# Tuning an antibody Fv against a biotin carboxyl carrier protein

The target was biotin carboxyl carrier protein from Pectinatus, possibly just one domain of it: MRKNIYWIVLLCMMMVIGIYQQASAQSVINEKTILSGKVSWTIQPGIMVKQGSALVNIATLTGEITACRASADGIVQEVLVHPGDNIGNGQIVVKIIRE

The starting Fv, with its heavy (H:) and light (L:) chains each numbered sequentially: VH: QVQLVESGGGLVKPGGSLRLSCAASGFTFSDYTMNWVRQAPGKGLEWVGRIKSKADGYTTDHAAPVKGRFAISRDDSENTLYLQMNSLKTEDTAVYYCTTYLIETDSGEISEGDVWGQGTMVTVSS VL: DIQMTQSPSSLSASVGDRVTITCRAGQSINSVLNWYQQKPGKAPKLLIYAADILQSGVPSRFSGSGSGTDFTLTISSLQREDFATYYCQQAKSLYSFGGGTKVEIK

The predicted pose of the binder on its target:
């Protein structure tokens, strides 16, 4: 029975670590492009964005159109594509940290 | 069949006015930005201006040489684009084309193409 | 208006030749550059958009390259039907065309 107390404490500690890791993971949003095309412009990492802010534009015959917009307010964590890259519908192109 | 047909060209004296028309068929005219492009005899292409779609508020843009002298309008109920040309100069002598860029998305893929009319000749001469 | 400088203004070539046409923008237009072909008495026809994307139905001997201010149209093996005038066009800020390149039979 005294051995069970140590296992209960270990399990509680592992549960707390798991909850913490889960909460941290929920702060990152993977932003996907809704259009296929050639990237013409990207936002820079570290920029604060609002829901609807343009993140990635593609080049078309008539100019640029936005292929990916922020789904929530946050800060741009990582930009996974560069101008000149070809991207496909559904591809993750930017990661943001939700505020 | 997608088609653009220009009309209204002719001979006009400097300082005069002329109105060009462009009849559209085979596509939903009101959804698309329309352009005028001109080409002087033996010379290159020159963009003249555009008028945006109904959804984009019918806003217009003009190239610097024609700004303030030319006006672009459209009648979506008649599928017709217009170019009103005022204070004409000899350097406005050209074939005038109407053109549009058909851009459609289908499941995230963009399909792009251009449509041009045959052109109408405008001669500005004394 | 963004100035587009196209060179050469004309060239003579034989069937089978590799042809290169250049276009320079007065300021960066990223990759928002189109190439057109025009034959005498006809309206222009789109070949390439976004600097290097081939329009549907255009033969693969046509290719484009470049970004920023310097752009190239290449015809890898010239055919009889390719004798025409070629124009670049920027679409970054409104529209403007290059002066054109006339490709003539040698």
């Amino acid at each position: 029975m005294r051995k069970n107390i140590y296992w209960i404490v270990l399990l509680c500690m592992m549960m707390v670590i798991g909850i913490y890791q889960q909460a941290s993971a929920q702060s990152v949003i993977n932003e996907k492009t809704i259009l296929s095309g050639k990237v013409s412009w990207t936002i820079q990492p570290g920029i604060m964005v609002k829901q609807g802010s343009a993140l990635v534009n593609i080049a078309t015959l008539t100019g640029e159109i936005t292929a990916c917009r922020a789904s929530a307010d946050g800060i741009v964590q990582e930009v996974l594509v560069h101008p000149g890259d070809n991207i496909g519908n559904g591809q993750i192109v930017v990661k943001i940290i939700r505020e | 069949q997608v088609q653009l047909v220009e009309s209204g060209g002719g001979l006009v004296k400097p300082g005069g006015s002329l109105r060009l028309s462009c009849a559209a068929s085979g596509f939903t005219f009101s959804d698309y930005t329309m352009n005028w492009v001109r080409q002087a005899p033996g010379k290159g292409l020159e963009w003249v201006g555009r008028i945006k779609s109904k959804a984009d508020g019918y806003t217009t843009d003009h190239a610097a040489p024609v700004k303030g002298r030319f006006a672009i309008s459209r009648d979506d109920s008649e599928n017709t684009l217009y170019l009103q040309m005022n204070s004409l100069k000899t350097e406005d002598t050209a074939v005038y084309y109407c053109t549009t860029y058909l851009i459609e998305t289908d499941s995230g893929e963009i399909s792009e193409g251009d449509v041009w009319g045959q052109g109408t000749m405008v001669t500005v001469s004394s | 208006d963004i100035q587009m400088t196209q060179s050469p203004s004309s060239l003579s070539a034989s069937v089978g030749d590799r042809v290169t046409i250049t276009c320079r923008a007065g300021q960066s237009i990223n990759s928002v550059l189109n190439w057109y072909q025009q034959k005498p008495g006809k309206a222009p026809k789109l070949l390439i958009y976004a600097a290097d994307i081939l329009q549907s139905g255009v033969p693969s001997r046509f290719s484009g390259s470049g970004s920023g201010t310097d752009f190239t149209l290449t015809i890898s093996s010239l055919q009889r039907e390719d004798f025409a005038t070629y124009y670049c066009q920027q679409a970054k800020s409104l529209y403007s065309f290059g002066g054109g390149t006339k490709v003539e039979i040698k």

All structures and binding changes here came from a computational model, and none was observed in an experiment.

## Trial 1: L:N34R

With L:N34R, predicted binding was much weaker than for the starting design. L:Asn34, in CDR-L1, had rested against the target's Leu61 and hydrogen-bonded to its backbone. The variant could not be placed reliably, but a long, charged arginine probably had no room in a spot suited to a short amide.

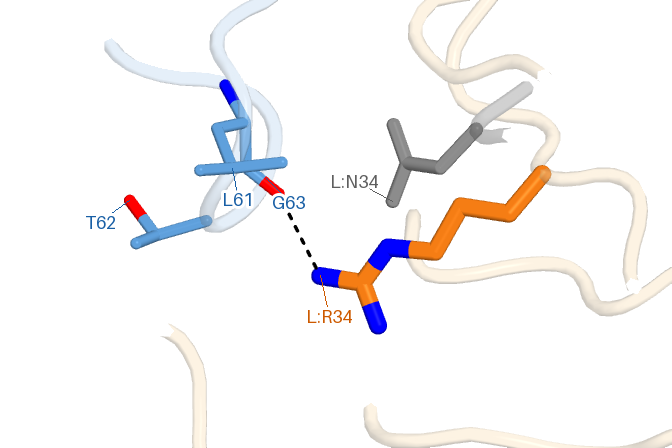
L:N34R near target Leu61, Thr62 and Gly63, with the old side chain in gray, the new one in orange and target residues in blue. Throughout, dashed lines are the polar contacts of just the one model drawn; some don't hold up in repeat predictions, and the text doesn't count them.

## Trial 2: H:Y101N and H:G108S

Together, H:Y101N and H:G108S scored below the starting design. Both sat in CDR-H3, where H:Tyr101 had covered the target's Leu61 and Thr62 and H:Gly108 had made a backbone-to-backbone hydrogen bond with its Ser36. The new binding mode was uncertain, and either swap could have been responsible.

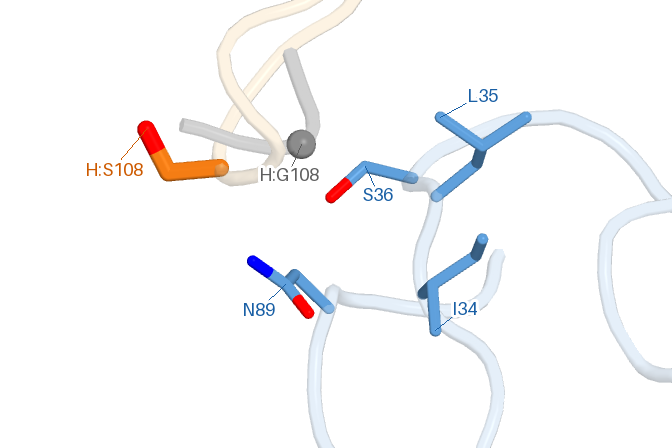
H:G108S with target Ile34, Leu35, Ser36 and Asn89.

## Trial 3: H:G108L and L:Y95N

Pairing H:G108L with L:Y95N was predicted to be damaging, and gave no dependable model of the complex. Leucine may have crowded the main-chain contact between H:Gly108 and target Ser36. Alternatively, the smaller asparagine may have failed to replace the CDR-L3 ring of L:Tyr95 against target Thr62.

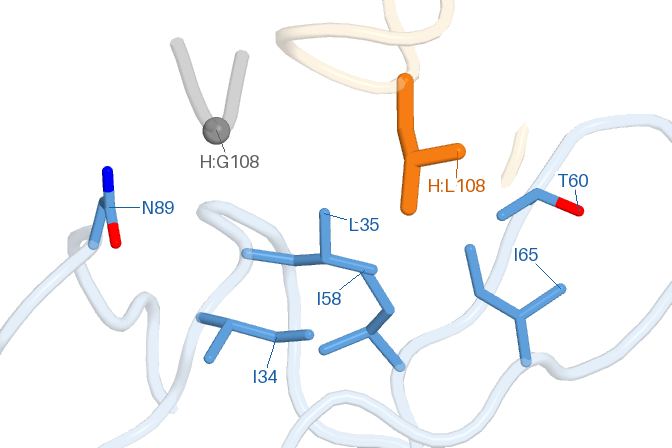
H:G108L laid onto the earlier design's pose, near target Ile34, Leu35 and Asn89.

## Trial 4: L:S31W

L:S31W was predicted to be tolerated, scoring about level with the starting design, which stayed in place. L:Ser31 in CDR-L1 had only grazed the target's Lys38 and Ala59, whereas tryptophan lay across Lys38, Ser40, Pro83 and Gly84. There seemed to be room for a large ring, but more contact brought no clear benefit.

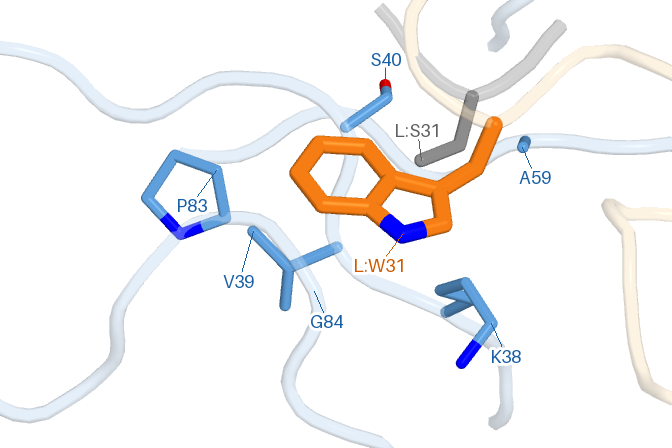
L:S31W with target Lys38, Ser40, Pro83 and Gly84.

## Trial 5: H:Y101L and H:G108S

The combination of H:Y101L and H:G108S scored far below the starting design. Trial 2 had the same serine, so in that background leucine appeared to suit H:101 less than asparagine did. Perhaps a polar group was preferable beside target Leu61 and Thr62, though no trustworthy structure emerged to check this.

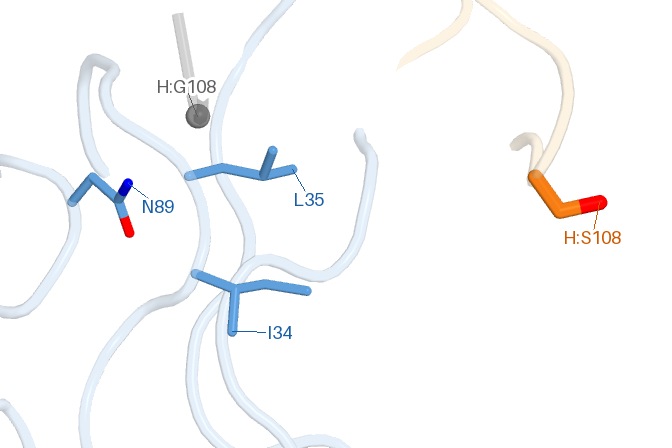
H:G108S laid onto the earlier design's pose, beside target Ile34, Leu35 and Asn89.

## Trial 6: H:Y101F and H:G108V

H:Y101F plus H:G108V was expected to hurt binding, and its geometry was unresolved. Phenylalanine kept the ring that had met target Leu61 and Thr62, dropping only the hydroxyl. Branched valine was the bigger change and may have distorted the backbone facing target Ser36, although its effect was not isolated.

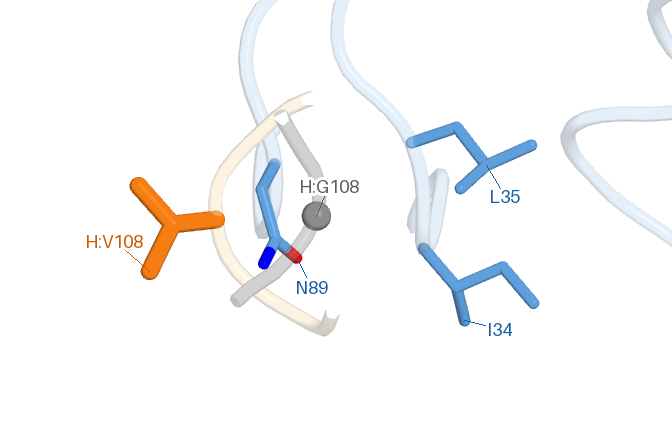
H:G108V with target Ile34, Leu35 and Asn89.

## Trial 7: H:G113P and L:Y95P

Introducing H:G113P and L:Y95P weakened predicted binding. H:Gly113 in CDR-H3 had just brushed target Leu61, while L:Tyr95 had leaned on Thr62. Proline restricts the backbone and removes its hydrogen-bond donor, so either loop might have changed shape; the model was too uncertain to say which.

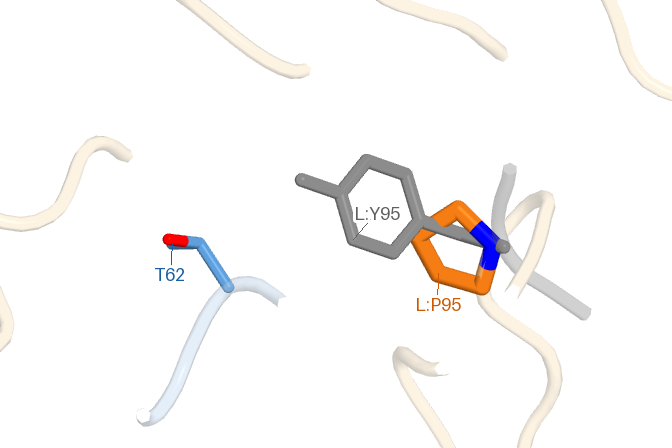
L:Y95P next to target Thr62.

## Trial 8: L:D52Y

On its own, L:D52Y scored below the starting design. L:Asp52 in CDR-L2 had formed a salt bridge with the target's Lys38. Where the tyrosine settled was unclear, but a neutral ring cannot pair charges with lysine, which made the missing negative charge the likeliest cause.

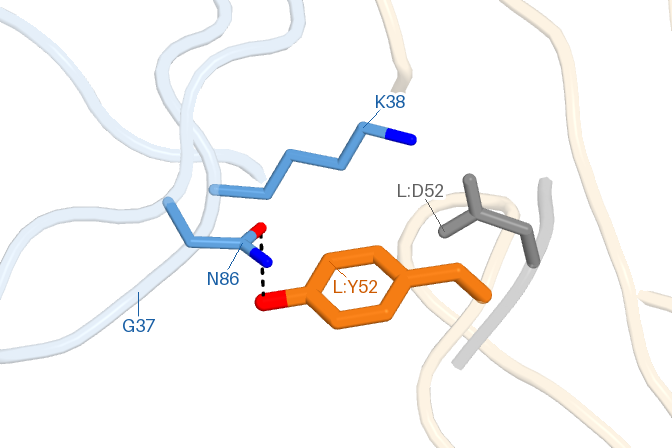
L:D52Y with target Gly37, Lys38 and Asn86.

## Trial 9: H:G113I and L:V32D

Predicted binding fell sharply with H:G113I and L:V32D, and no convincing complex was obtained. L:Val32 in CDR-L1 had sat against target Gly63, so aspartate may have put a charge in a snug site near the acidic Glu64. Isoleucine could also have crowded target Leu61, which H:Gly113 had only skimmed.

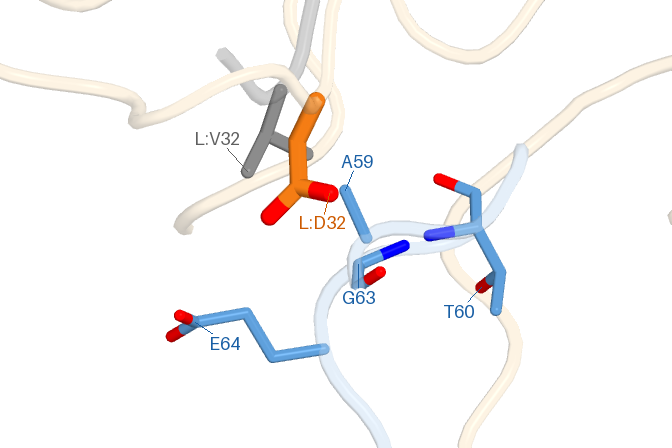
L:V32D laid onto the earlier design's pose, near target Ala59, Gly63 and Glu64.

## Trial 10: H:I110L

H:I110L strengthened predicted binding, and the variant became the current lead. In CDR-H3, H:Ile110 had contacted the target's Leu35 and Ile58; leucine met Ile65 instead, and L:Val32 gained a contact with target Glu64. The two side chains are equal in size and similarly hydrophobic, so moving the branch point probably improved the fit to this nonpolar patch.

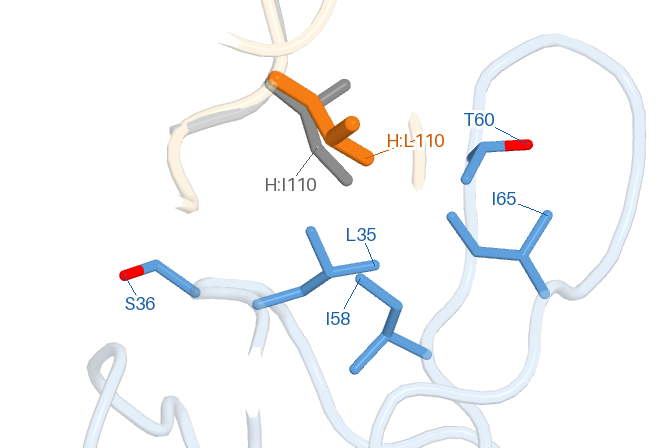
H:I110L among target Leu35, Ile58 and Ile65.

## Trial 11: H:D114L and L:A91H

Adding H:D114L and L:A91H to the current lead was predicted to be very damaging. H:Asp114 in CDR-H3 had hardly reached target Leu61, while L:Ala91 in CDR-L3 had nestled against Thr62. Histidine may have been too bulky there, or losing the aspartate may have unsettled CDR-H3. The placement was too doubtful to tell.

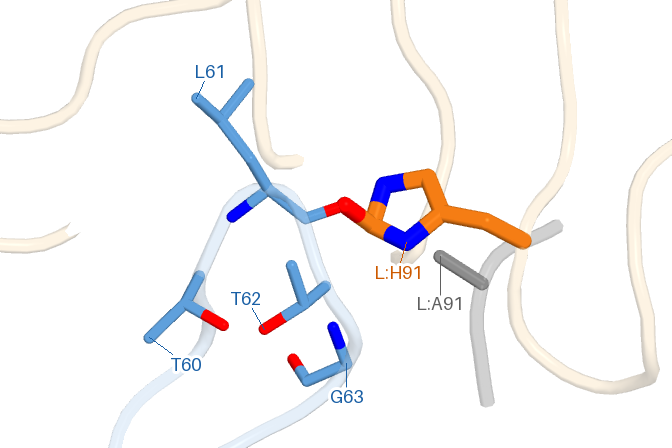
L:A91H beside target Thr60, Leu61, Thr62 and Gly63.

## Trial 12: L:A50P

L:A50P scored well below the current lead. L:Ala50 had set its methyl group against the target's strand residue Ala59. The variant had no reliable structure, but proline plausibly strained the CDR-L2 turn, which also carried L:Asp52.

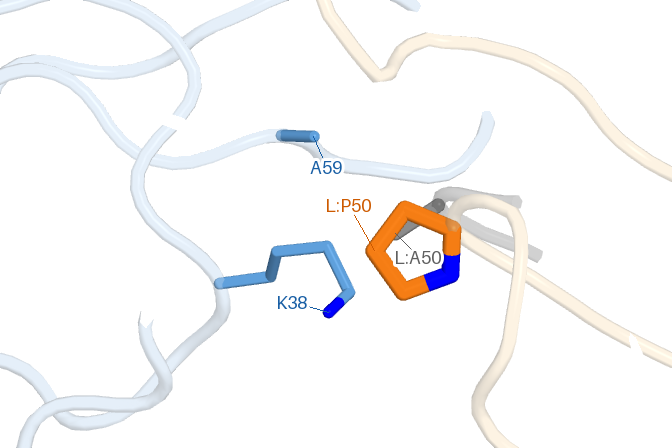
L:A50P with target Lys38 and Ala59.

## Trial 13: H:L110F

With H:L110F, predicted binding was far weaker than for the current lead. H:Leu110 had fitted against target Ile65, and the phenylalanine variant could not be docked with confidence. Since isoleucine and leucine had both been accommodated, the larger, rigid ring was probably the wrong shape despite being hydrophobic.

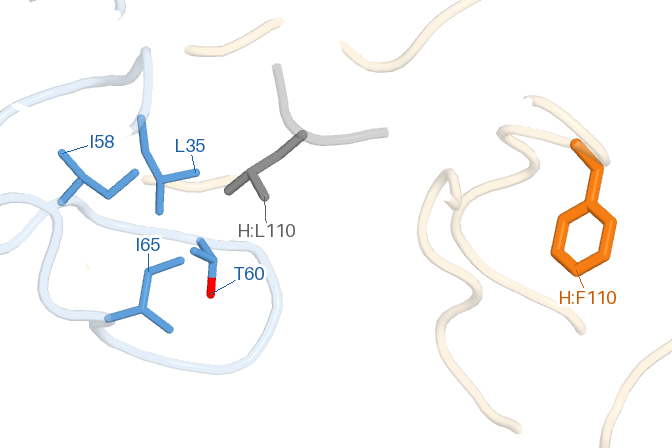
H:L110F laid onto the earlier design's pose, near target Leu35, Ile58 and Ile65.

## Trial 14: H:Y101Q and L:I53T

H:Y101Q with L:I53T was predicted to be advantageous, and both entered the current lead. H:Gln101 kept the tyrosine's contacts with target Leu61 and Thr62, so an aromatic ring was apparently unnecessary. In CDR-L2, L:Ile53 had touched target Lys38, whereas threonine made no lasting contact. These contacts did not explain the gain, and neither swap was tested alone.

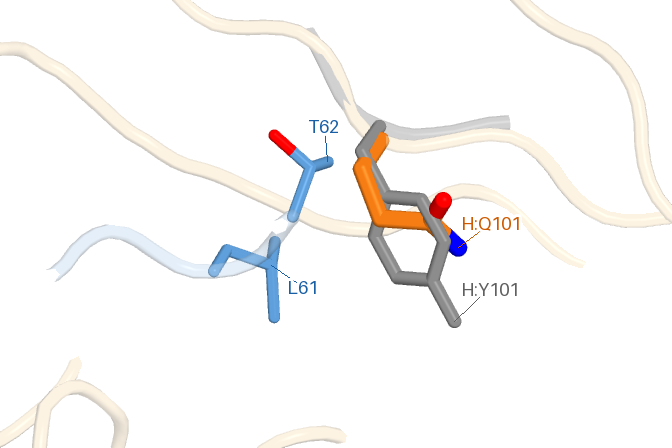
H:Y101Q with target Leu61 and Thr62.

## Trial 15: H:T105Y and L:K92Y

The swaps H:T105Y and L:K92Y together scored below the current lead. In CDR-H3, H:Tyr105 reached target Leu35 and Ile65, where threonine had only brushed Leu35. In CDR-L3, L:Tyr92 still touched target Glu64 but lacked the lysine's salt bridge to it. That loss may have outweighed the added hydrophobic contact.

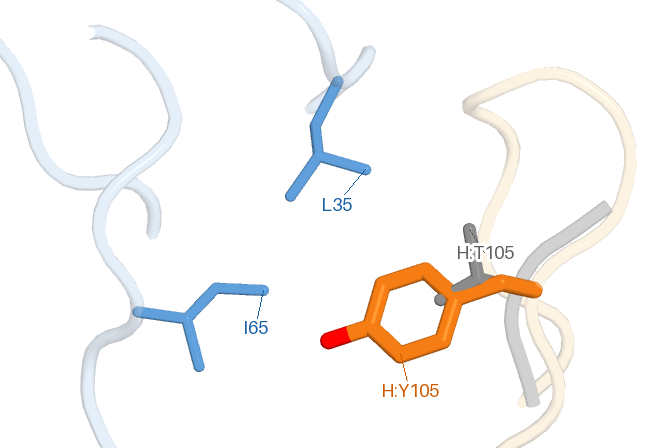
H:T105Y with target Leu35 and Ile65.

## Trial 16: H:E112M and L:A91T

H:E112M and L:A91T were jointly expected to help, and were carried into the current lead. In CDR-H3, H:Met112 stayed against target Thr60 and Leu61, giving up the glutamate's hydrogen bond to the Leu61 backbone. L:Thr91 kept alanine's contact with target Thr62 and added hydrogen bonds to the backbone of Leu61 and Gly63. Removing a partly buried charge, adding a small hydroxyl, or both could have produced the gain.

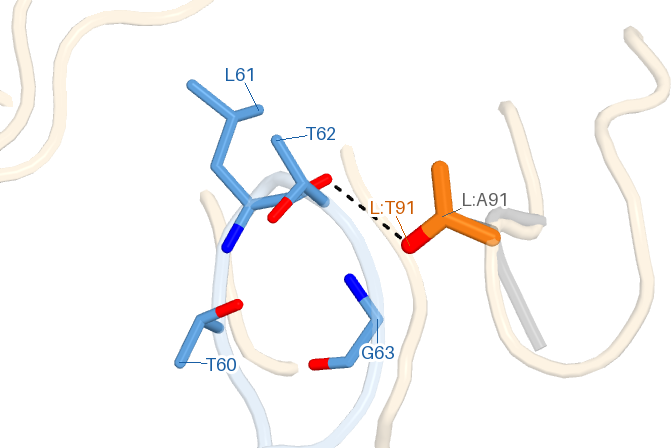
L:A91T with target Thr60, Leu61, Thr62 and Gly63.

## Trial 17: L:Y49G

Predicted binding was weaker after L:Y49G. The framework residue L:Tyr49 had pressed against target Leu61, which glycine scarcely reached. Elsewhere, L:Asn30 traded a hydrogen bond to the target's Ser40 backbone for one to Glu64, while L:Ala50 picked up target Thr60 and L:Ala51 picked up Lys38. These shifts apparently did not make up for uncovering the leucine.

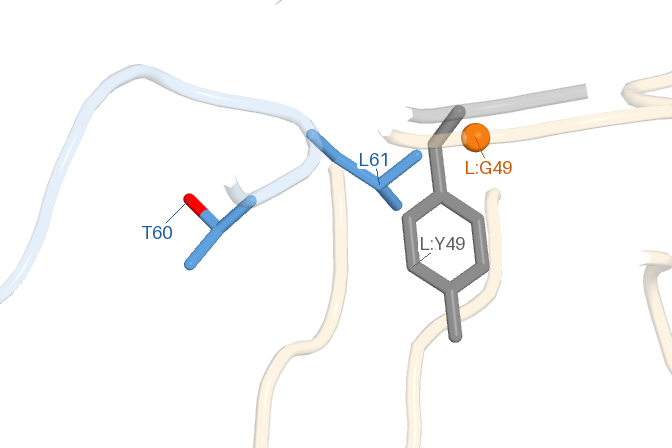
L:Y49G with target Thr60 and Leu61.

## Trial 18: H:L110F and L:N34S

Combining H:L110F with L:N34S scored far below the current lead and left the pose uncertain. Phenylalanine in place of the leucine at target Ile65 had already been very damaging alone in trial 13. Serine may also have been too short to keep L:Asn34's hydrogen bond to target Leu61, but its share was unknown.

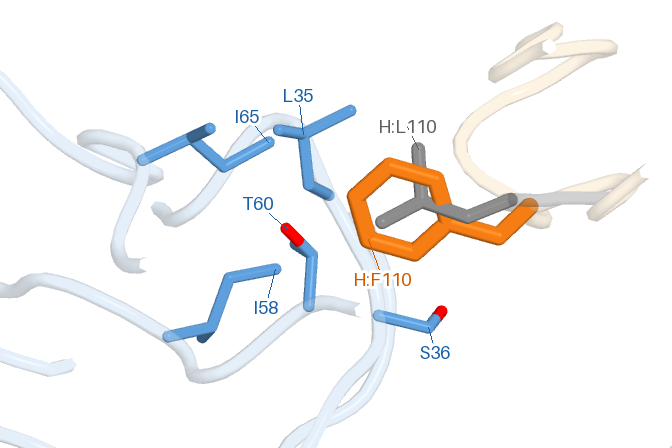
H:L110F near target Leu35, Ile58 and Ile65.

## The final design and what the target favored

The best design overall came from trial 16 and carried H:Y101Q, H:I110L, H:E112M, L:I53T and L:A91T. Its predicted binding was much stronger than the starting design's, with moderate confidence in the modelled interface.

Its sequence: VH: QVQLVESGGGLVKPGGSLRLSCAASGFTFSDYTMNWVRQAPGKGLEWVGRIKSKADGYTTDHAAPVKGRFAISRDDSENTLYLQMNSLKTEDTAVYYCTTQLIETDSGELSMGDVWGQGTMVTVSS VL: DIQMTQSPSSLSASVGDRVTITCRAGQSINSVLNWYQQKPGKAPKLLIYAADTLQSGVPSRFSGSGSGTDFTLTISSLQREDFATYYCQQTKSLYSFGGGTKVEIK

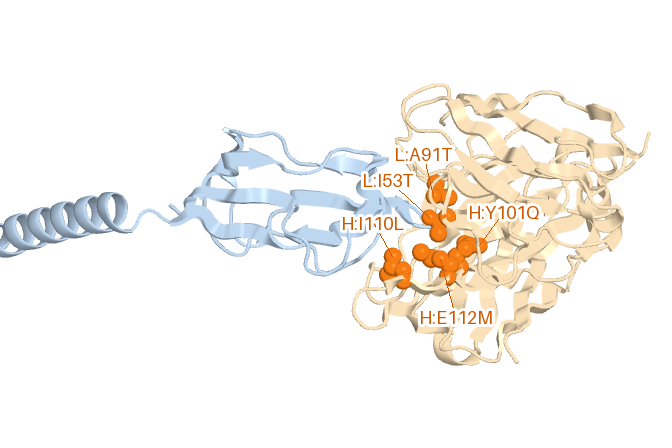
The whole final complex, with the target in pale blue, the binder in pale orange and side chains that differ from the start as orange spheres.

The predictions favored a binder that enclosed the target's Leu61–Thr62 loop. L:Leu46, L:Tyr49 and H:Met112 gave Leu61 hydrophobic cover, H:Ile103 met Thr62, and H:Gln101 touched both. Short, neutral polar side chains, L:Asn34 and L:Thr91, hydrogen-bonded to the target's backbone there, while the compact L:Val32 and L:Ala50 lay against its Ala59.

Around that center, the model preferred leucine at H:110 against target Ile65, and complementary charges: L:Asp52 for target Lys38 and L:Lys92 for Glu64. Glycine looked safest at H:108, bonding to the target's Ser36 backbone, although it was only ever replaced alongside another swap.

Single swaps argued against arginine at L:34, glycine at L:49, proline at L:50, tyrosine at L:52 and phenylalanine at H:110. Paired swaps cast less certain doubt on aspartate at L:32, histidine at L:91 and replacing H:Gly113 or L:Tyr95. Overall, the predictions rewarded close fit and matched polar partners more than added bulk.